Designing a minibinder against A-type ATP synthase subunit D

Target, A-type ATP synthase subunit D: MSSRQLLRITRPTKLELIRLRRRLAVARRIHRILRDRLTLIVQEFFIVVKKLYRMRRELNELLELAYRGYSQAYAFYGHRELSLLSNPLATGVEVYAATRNIVGVRAPLIELKSYPKEHSIVLPPETLTIYRVRARVLELLVSIAELEKELQVLGIEFERTKRRVNMLEHVLIPRILNTIKYLRSKFEEREREEKTRMKRIKTVLTRRRGVAIL

Starting binder: DDDDDDFAKKFVKFFLDSDDFPEFVQEVIKGLRINPDAFEEMFEELFASAGNPDDFKEKLKEFLKFFFKFFKKN

Predicted structure:
Amino acid sequence: MSSRQLLRITRPTKLELIRLRRRLAVARRIHRILRDRLTLIVQEFFIVVKKLYRMRRELNELLELAYRGYSQAYAFYGHRELSLLSNPLATGVEVYAATRNIVGVRAPLIELKSYPKEHSIVLPPETLTIYRVRARVLELLVSIAELEKELQVLGIEFERTKRRVNMLEHVLIPRILNTIKYLRSKFEEREREEKTRMKRIKTVLTRRRGVAIL
Amino acid sequence: DDDDDDFAKKFVKFFLDSDDFPEFVQEVIKGLRINPDAFEEMFEELFASAGNPDDFKEKLKEFLKFFFKFFKKN
């Protein structure tokens, strides 16, 4: 949309000029608030990226430990016995999902509602590493999912806010400024015409006195 | 901190003229999945080297292309 378009005005009055200047001040204030909001969204984005980096690194370390523990257990017991041990432990995980407000953005909140039940099962010593890290691995997976979704929401909100900033900066504010400039030009021209008319009236009145004598 | 605020303002400036921030977010998520240490290190270098929005945009495109080509097999 062209920035040279004028706002629609029903009457070109001095009151309308005052209203336009107030609208300009409001539009500039909103523009500043929205640019500050973009900055806040980016700040939160990088905070979450740092959290994701740390959690992904920790997850990779824990998965390496779990893989080594599995390889040791597999070498000692074989596939069949490990499968029989793992089936009773596979249940009991529930998650809770909700929303939370971050920097004015609705983002997911995902929490483990319950951990896998701890049972007094006699575990082979070779599987102990896997068993010890499983709760933390589940916590990390849930937190990573939560934070990745938060990044996606921040991305959408950044674009939404950016479109508002661009509309104000390239469309609305220039349109108000051009309308103010147009109105000022019209009032200055009308004032010049009135002064010219007043000079002509005075000249006609002076000539009328002179003609009446002659 | 003030340094973090200035960085955020510079980052906003880089993305004001394009519609690719959501796609950028997806690439960050993918990069951290593949190799978080390498992605973070290269990403930080990118921002240190960028001088203006057009230069940053081109360097970002080249970084993402290189990162995913090189690390996707590892």

Every structure and outcome here was computed, and none was measured in an experiment.

The first variant changed the binder's aspartate 5 to tyrosine, phenylalanine 7 to valine, and both valine 12 and leucine 16 to isoleucine. The originals touched target Gln43, Phe46, Leu38, Val42 and Asn166. As I read the prediction, this was a non-event for binding, and the starting design stayed. No replacement made steady contact, so the contacts don't explain the tie.

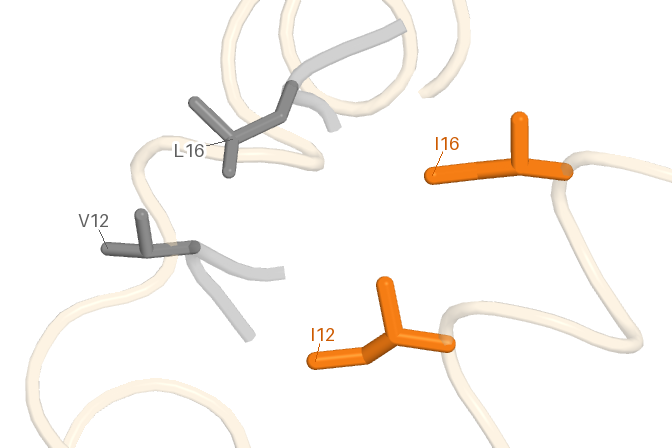
Valine 12 and leucine 16 to isoleucine, with the old binder overlaid on the new pose: old side chains gray, new ones orange, and target residues, otherwise blue, too distant to draw. Throughout, dashed lines are the polar contacts of just the one model drawn; the discussion ignores those that don't recur across predictions.

Next came valine 12 to serine and isoleucine 29 to tryptophan. The valine had rested against target Leu38 and Val42, the isoleucine against Glu148, Leu151 and Gln152. Predicted binding trailed far behind the starting design's. No reliable pose emerged; serine may have been too polar, or tryptophan too bulky.

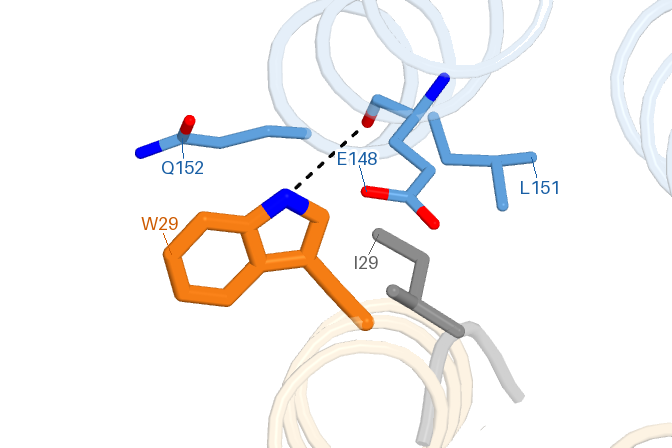
Isoleucine 29 to tryptophan, with target Glu148, Leu151 and Gln152.

Aspartate 5 and lysine 9 both became histidine, alongside aspartate 20 to tyrosine and proline 36 to leucine. Aspartate 5 had hydrogen-bonded to target Gln43 and the proline lay against Tyr53 and Arg56, while the others only grazed the surface. Modelled binding strength seemed far lower than at the start. The pose was uncertain, leaving the cause open.

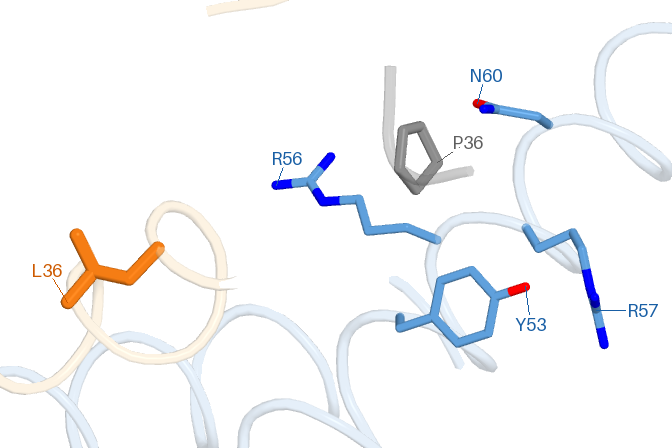
Proline 36 to leucine, overlaid on the earlier pose, with target Tyr53, Arg56, Arg57 and Asn60.

Phenylalanine 7 to methionine was paired with arginine 33 to leucine. The ring had touched target Phe46, and the arginine lay against target Arg56 while forming a salt bridge with Glu148. With these mutations, the prediction suggested, the binder may well bind far less avidly. Leucine still reached Arg56 but lost the bridge, and methionine only brushed Phe46. Either loss could have mattered.

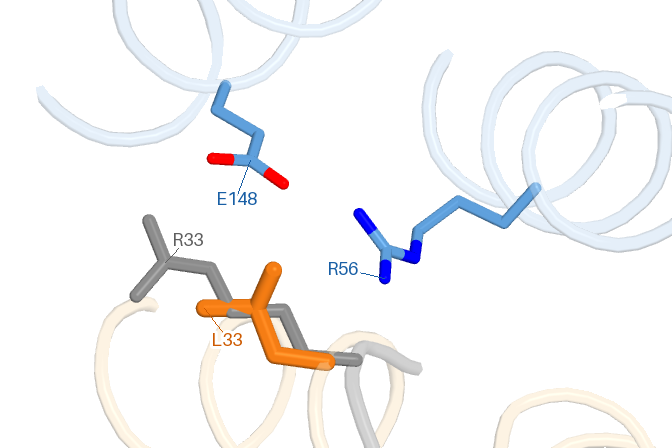
Arginine 33 to leucine, with target Arg56 and Glu148.

Another variant combined phenylalanine 11 to methionine, aspartate 19 to glutamate, proline 22 to arginine and phenylalanine 43 to leucine. Both rings had touched target Phe46, the aspartate paired with Lys162, and the proline met Glu159. To my eye, predicted binding hardly moved, and the mutations were dropped. Methionine and leucine preserved the hydrophobic contacts, while arginine's added reach to target Gly155 and Ile156 perhaps offset the lost salt bridge.

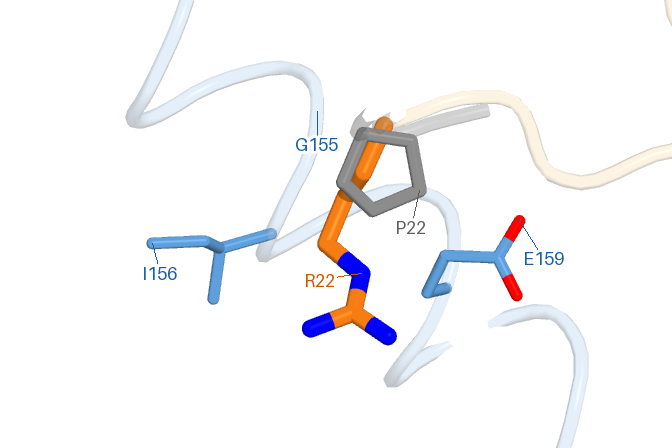
Proline 22 to arginine, with target Gly155, Ile156 and Glu159.

Phenylalanine 21 to serine came with aspartate 37 to threonine. The ring had nestled among target Phe45, Gly155, Phe158 and Glu159, and the aspartate hydrogen-bonded to Tyr53. Computed binding fell far short of the starting design's. The binder could not be placed confidently, plausibly because a small polar serine cannot fill an aromatic ring's space, though threonine may have contributed.

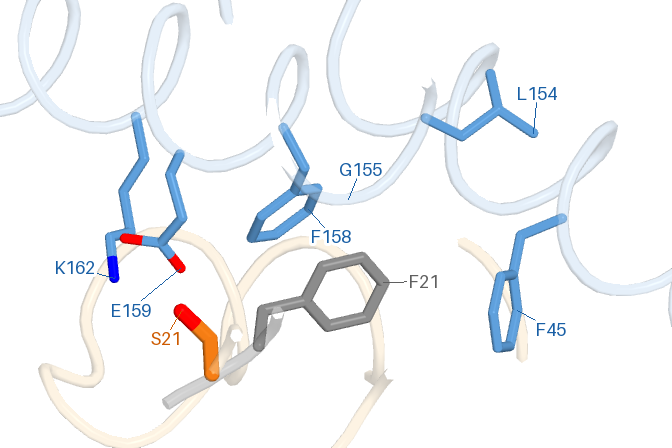
Phenylalanine 21 to serine, overlaid on the earlier pose, with target Phe45, Gly155, Phe158 and Glu159.

In the binder's first loop, leucine 16 to isoleucine joined serine 18 to glycine. The originals made backbone hydrogen bonds with target Asn166 and Lys162, respectively. Predicted binding strength seemed higher, making this the best design so far. Both bonds survived, and isoleucine settled against target Lys162 and Val165. It had made no steady contact in the first variant, so glycine's flexibility may have helped seat it. Both mutations were carried forward.

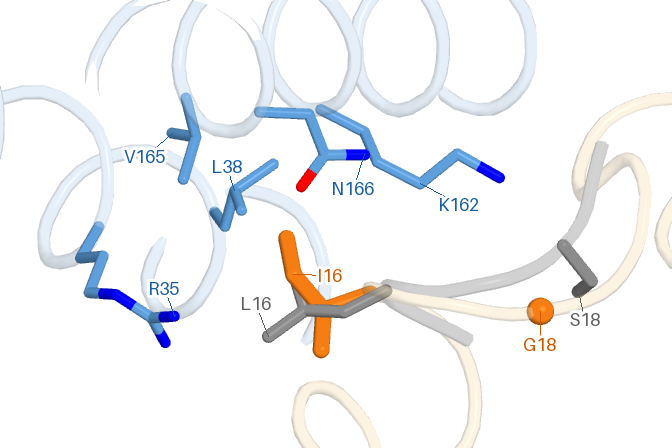
Leucine 16 to isoleucine and serine 18 to glycine, with target Lys162, Val165 and Asn166.

Phenylalanines 7 and 43 then became leucine, with phenylalanine 11 to threonine and isoleucine 16 to glutamate. The rings had all leaned on target Phe46, the isoleucine on Lys162 and Val165. With this set, the binder was predicted to bind more avidly, and it became the best design so far. Glutamate formed a salt bridge with target Arg35, despite the like-charged Glu169 nearby. Binder Leu7 and Thr11 kept touching target Phe46, and binder Phe47 joined them as Leu43 lost contact. The charge pair, the repacking or both could explain the gain.

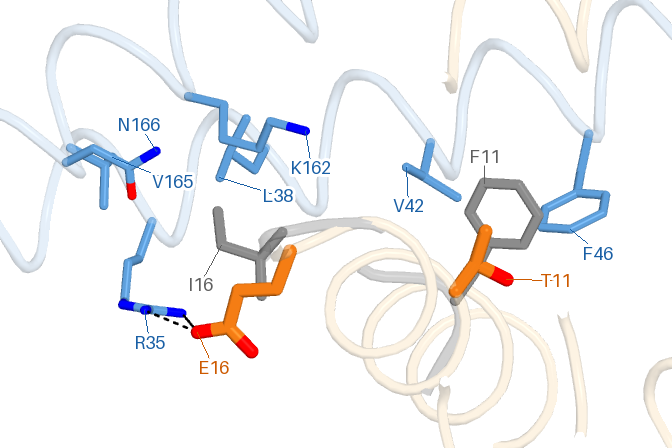
Isoleucine 16 to glutamate and phenylalanine 11 to threonine, with target Arg35, Val42, Phe46 and Lys162.

Onto that design went aspartate 5 to serine, aspartate 19 to arginine, proline 36 to asparagine and aspartate 37 to glutamine. The first two had sat by target Gln43 and Glu159, while the latter pair engaged Tyr53 and Arg57. I read the result as a large predicted loss for binding. Neither asparagine nor glutamine held steady contact, suggesting that the binder's third helix had lost an anchor.

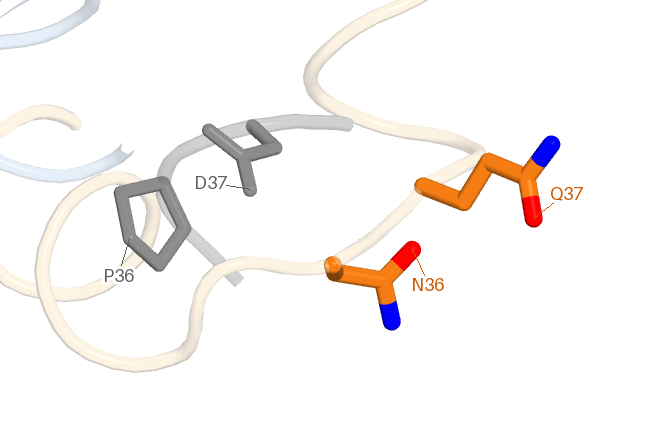
Proline 36 to asparagine and aspartate 37 to glutamine, with the old binder overlaid on the new pose and no target residue near enough to draw.

The next variant took phenylalanine 15 to tryptophan, phenylalanine 21 to threonine, phenylalanine 24 to valine and proline 36 to leucine. The rings had covered target Phe45 and Phe158, and the proline met Tyr53, Arg56 and Arg57. Predicted binding badly trailed that of the best design so far. There was no dependable pose, but disrupting the aromatic cluster was a plausible cause.

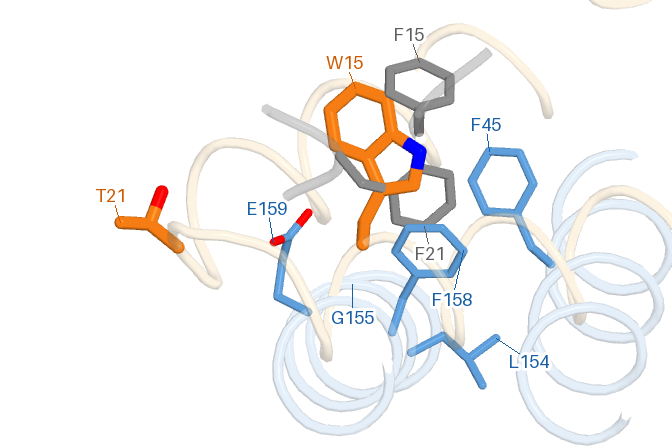
Phenylalanine 21 to threonine and phenylalanine 15 to tryptophan, overlaid on the earlier pose, with target Phe45 and Phe158.

Leucine 32 to glutamate accompanied arginine 33 to proline. The leucine had lain against target Leu52 and Tyr53, and the arginine bridged to Glu148. Computed binding strength seemed far below that of the best design so far. No trustworthy pose was found. A charge on a hydrophobic patch and a proline within a helix could each have done harm.

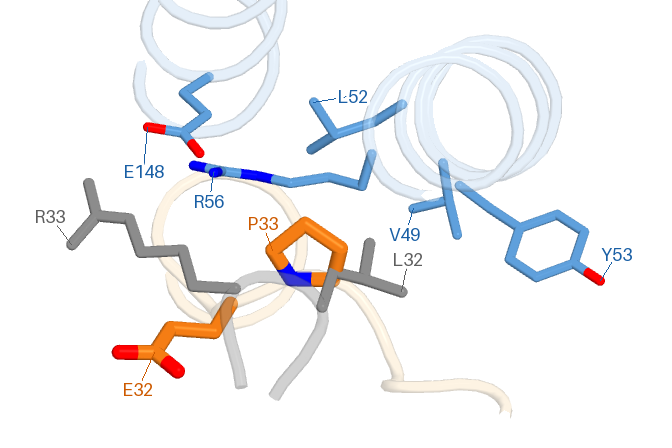
Leucine 32 to glutamate and arginine 33 to proline, overlaid on the earlier pose, with target Leu52, Tyr53, Arg56 and Glu148.

Lysine 9 to arginine, proline 22 to leucine, phenylalanine 24 to asparagine and phenylalanine 47 to leucine came together. The lysine had grazed target Thr39, the proline met Gly155 and Glu159, and the rings touched Phe45 and Phe46. With these, the binder was expected to bind much less avidly. Both aromatic contacts vanished, which probably outweighed binder Leu22 reaching target Ile156.

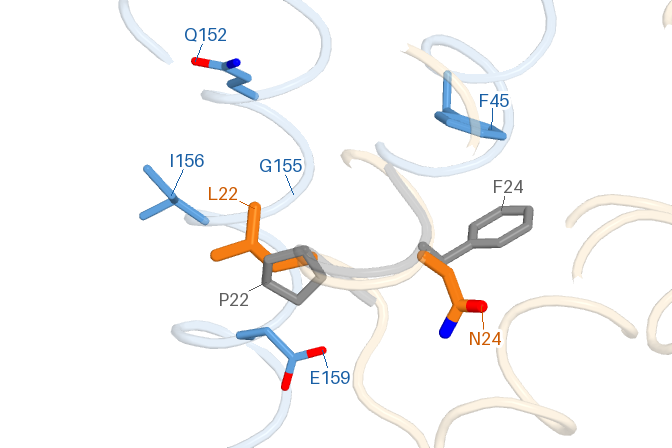
Proline 22 to leucine and phenylalanine 24 to asparagine, with target Phe45, Gly155, Ile156 and Glu159.

Then came glutamate 16 to histidine, aspartate 17 to phenylalanine, valine 25 to alanine and leucine 32 to isoleucine. The glutamate had paired with target Arg35, the aspartate skimmed Lys162, the valine touched Phe45 and Leu151, and the leucine met Leu52 and Tyr53. The way I see it, predicted binding was about unchanged, and nothing was kept. The Arg35 bridge disappeared, but new ones from binder Asp4 and Glu40 to target Lys50 and Arg57 may have compensated, as may isoleucine's added contact with Arg56.

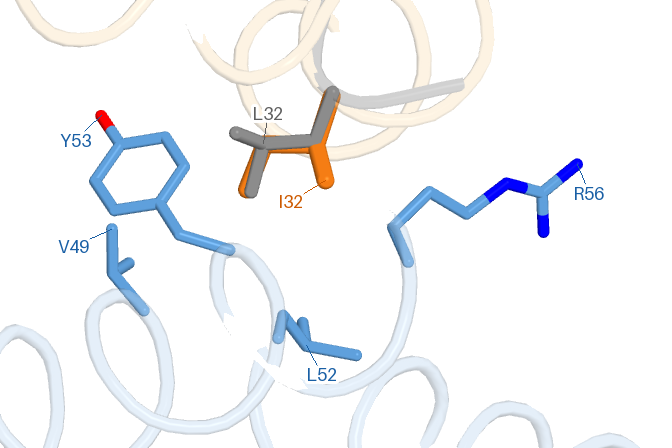
Leucine 32 to isoleucine, with target Val49, Leu52, Tyr53 and Arg56.

Aspartate 5 and phenylalanine 39 each became leucine. Only the aspartate had a steady partner, target Gln43. Modelled binding trailed that of the best design so far. Binder Leu5 merely brushed target Thr39 and Gln43, but the first variant had lost the same hydrogen bond without apparent cost, so that is an incomplete explanation.

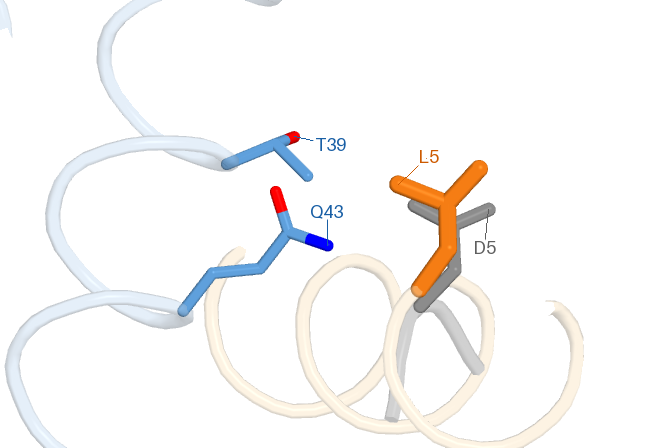
Aspartate 5 to leucine, with target Thr39 and Gln43.

Aspartate 6 to lysine was tried with proline 22 to arginine. The aspartate had no lasting contact, while the proline touched target Gly155 and Glu159. Predicted binding strength seemed lower than for the best design so far. Arginine again reached target Ile156, but binder Gly18 and Asp37 lost their hydrogen bonds. Since this arginine had appeared in a neutral variant, the lysine or the changed surroundings may have mattered.

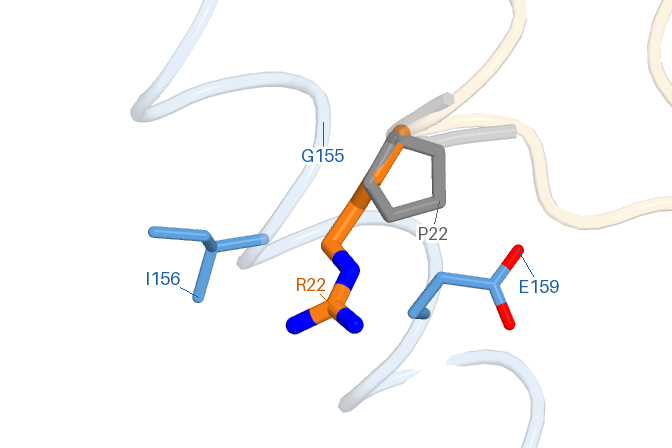
Proline 22 to arginine, with target Gly155, Ile156 and Glu159.

Leucine 7 to alanine was combined with valine 25 and isoleucine 29 to methionine, and arginine 33 to asparagine. The leucine had touched target Phe46, while the others lined Phe45, Glu148, Leu151 and Gln152. With these mutations, the modelled binder may well bind far less avidly. It shifted position, leaving binder Met25 on target Phe46 and binder Met29 and Asn33 without steady partners. The second helix had probably lost its fit.

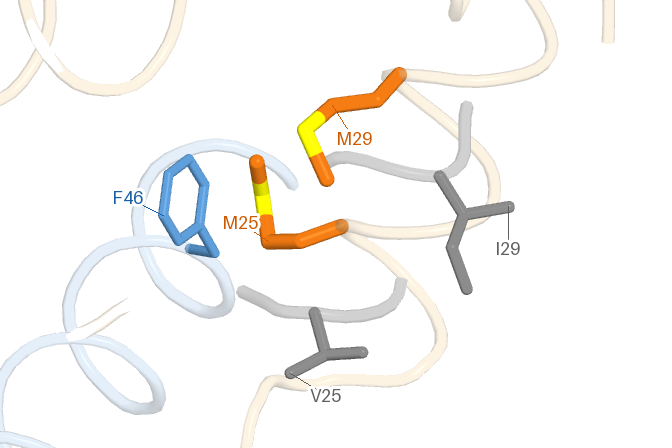
Valine 25 and isoleucine 29 to methionine, with the old binder overlaid on the new pose beside target Phe46.

Glycine 18 to lysine came with phenylalanine 47 to tyrosine. The glycine had a backbone hydrogen bond to target Lys162, and the ring rested on Phe46. I take this pair as a predicted loss for binding. Lysine kept the backbone bond, but tyrosine left Phe46 to hydrogen-bond with target Lys50, and binder Phe21 and Asp37 lost hydrogen bonds. The new polar contacts perhaps failed to repay those losses.

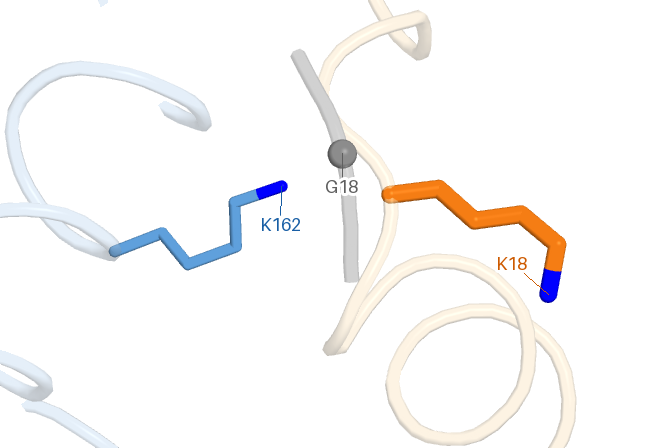
Glycine 18 to lysine, with target Lys162.

Aspartate 19 and arginine 33 both became proline, alongside aspartate 37 to threonine and glutamate 40 to aspartate. Aspartate 19 had sat near target Glu159, the next two bridged to Glu148 and Arg57, and the glutamate touched Tyr53. Predicted binding lagged far behind that of the best design so far. The pose was unresolved; backbone strain from proline and the loss of charge pairs were both plausible causes.

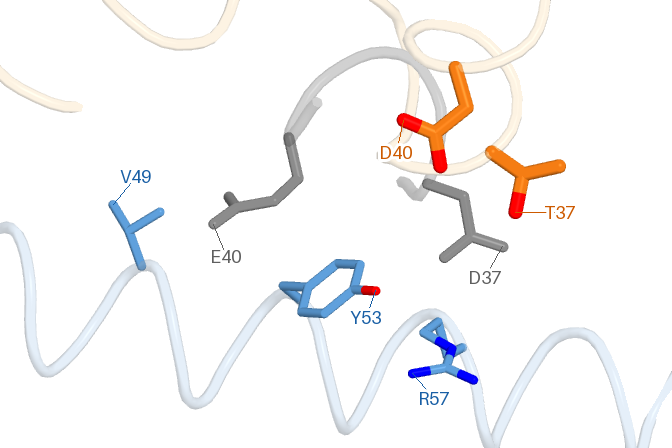
Glutamate 40 to aspartate and aspartate 37 to threonine, overlaid on the earlier pose, with target Val49, Tyr53 and Arg57.

The best design overall was the eighth variant, predicted to bind far better than the start. It carried phenylalanine 7 to leucine, phenylalanine 11 to threonine, leucine 16 to glutamate, serine 18 to glycine and phenylalanine 43 to leucine.

Final binder: DDDDDDLAKKTVKFFEDGDDFPEFVQEVIKGLRINPDAFEEMLEELFASAGNPDDFKEKLKEFLKFFFKFFKKN

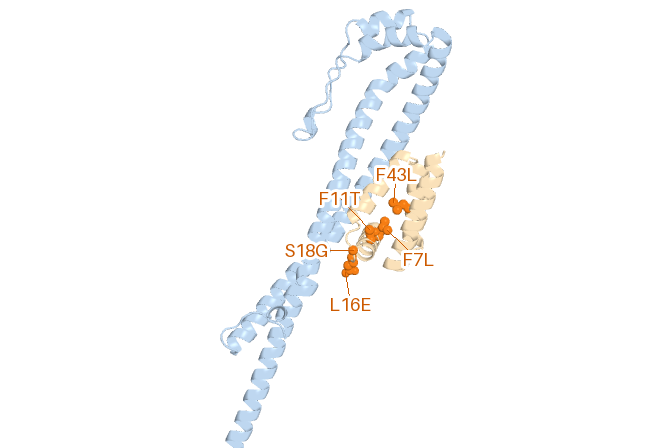
The final complex, with the target pale blue, the binder pale orange and side chains that differ from the start as orange spheres.

The predictions favor a hydrophobic center, with binder Phe15, Phe21 and Phe24 covering target Phe45 and Phe158. Aliphatic side chains at binder positions 25, 28, 29 and 32 extend it over target Val49, Leu52 and Leu151. Around target Phe46, smaller residues suffice at binder positions 7 and 11, alongside the binder's Phe47.

At the edges, they favor complementary charges: binder Arg33 facing target Glu148, and binder Asp37, next to Pro36, facing target Arg57. The first loop suits glycine at 18 and glutamate at 16, though the latter's bridge to target Arg35 looks replaceable. Because mutations always came in groups, these assignments are inferences. The patterns to avoid are small or polar replacements for the central rings, proline or extra bulk in the second helix, and removal of binder Arg33, Pro36 or Asp37.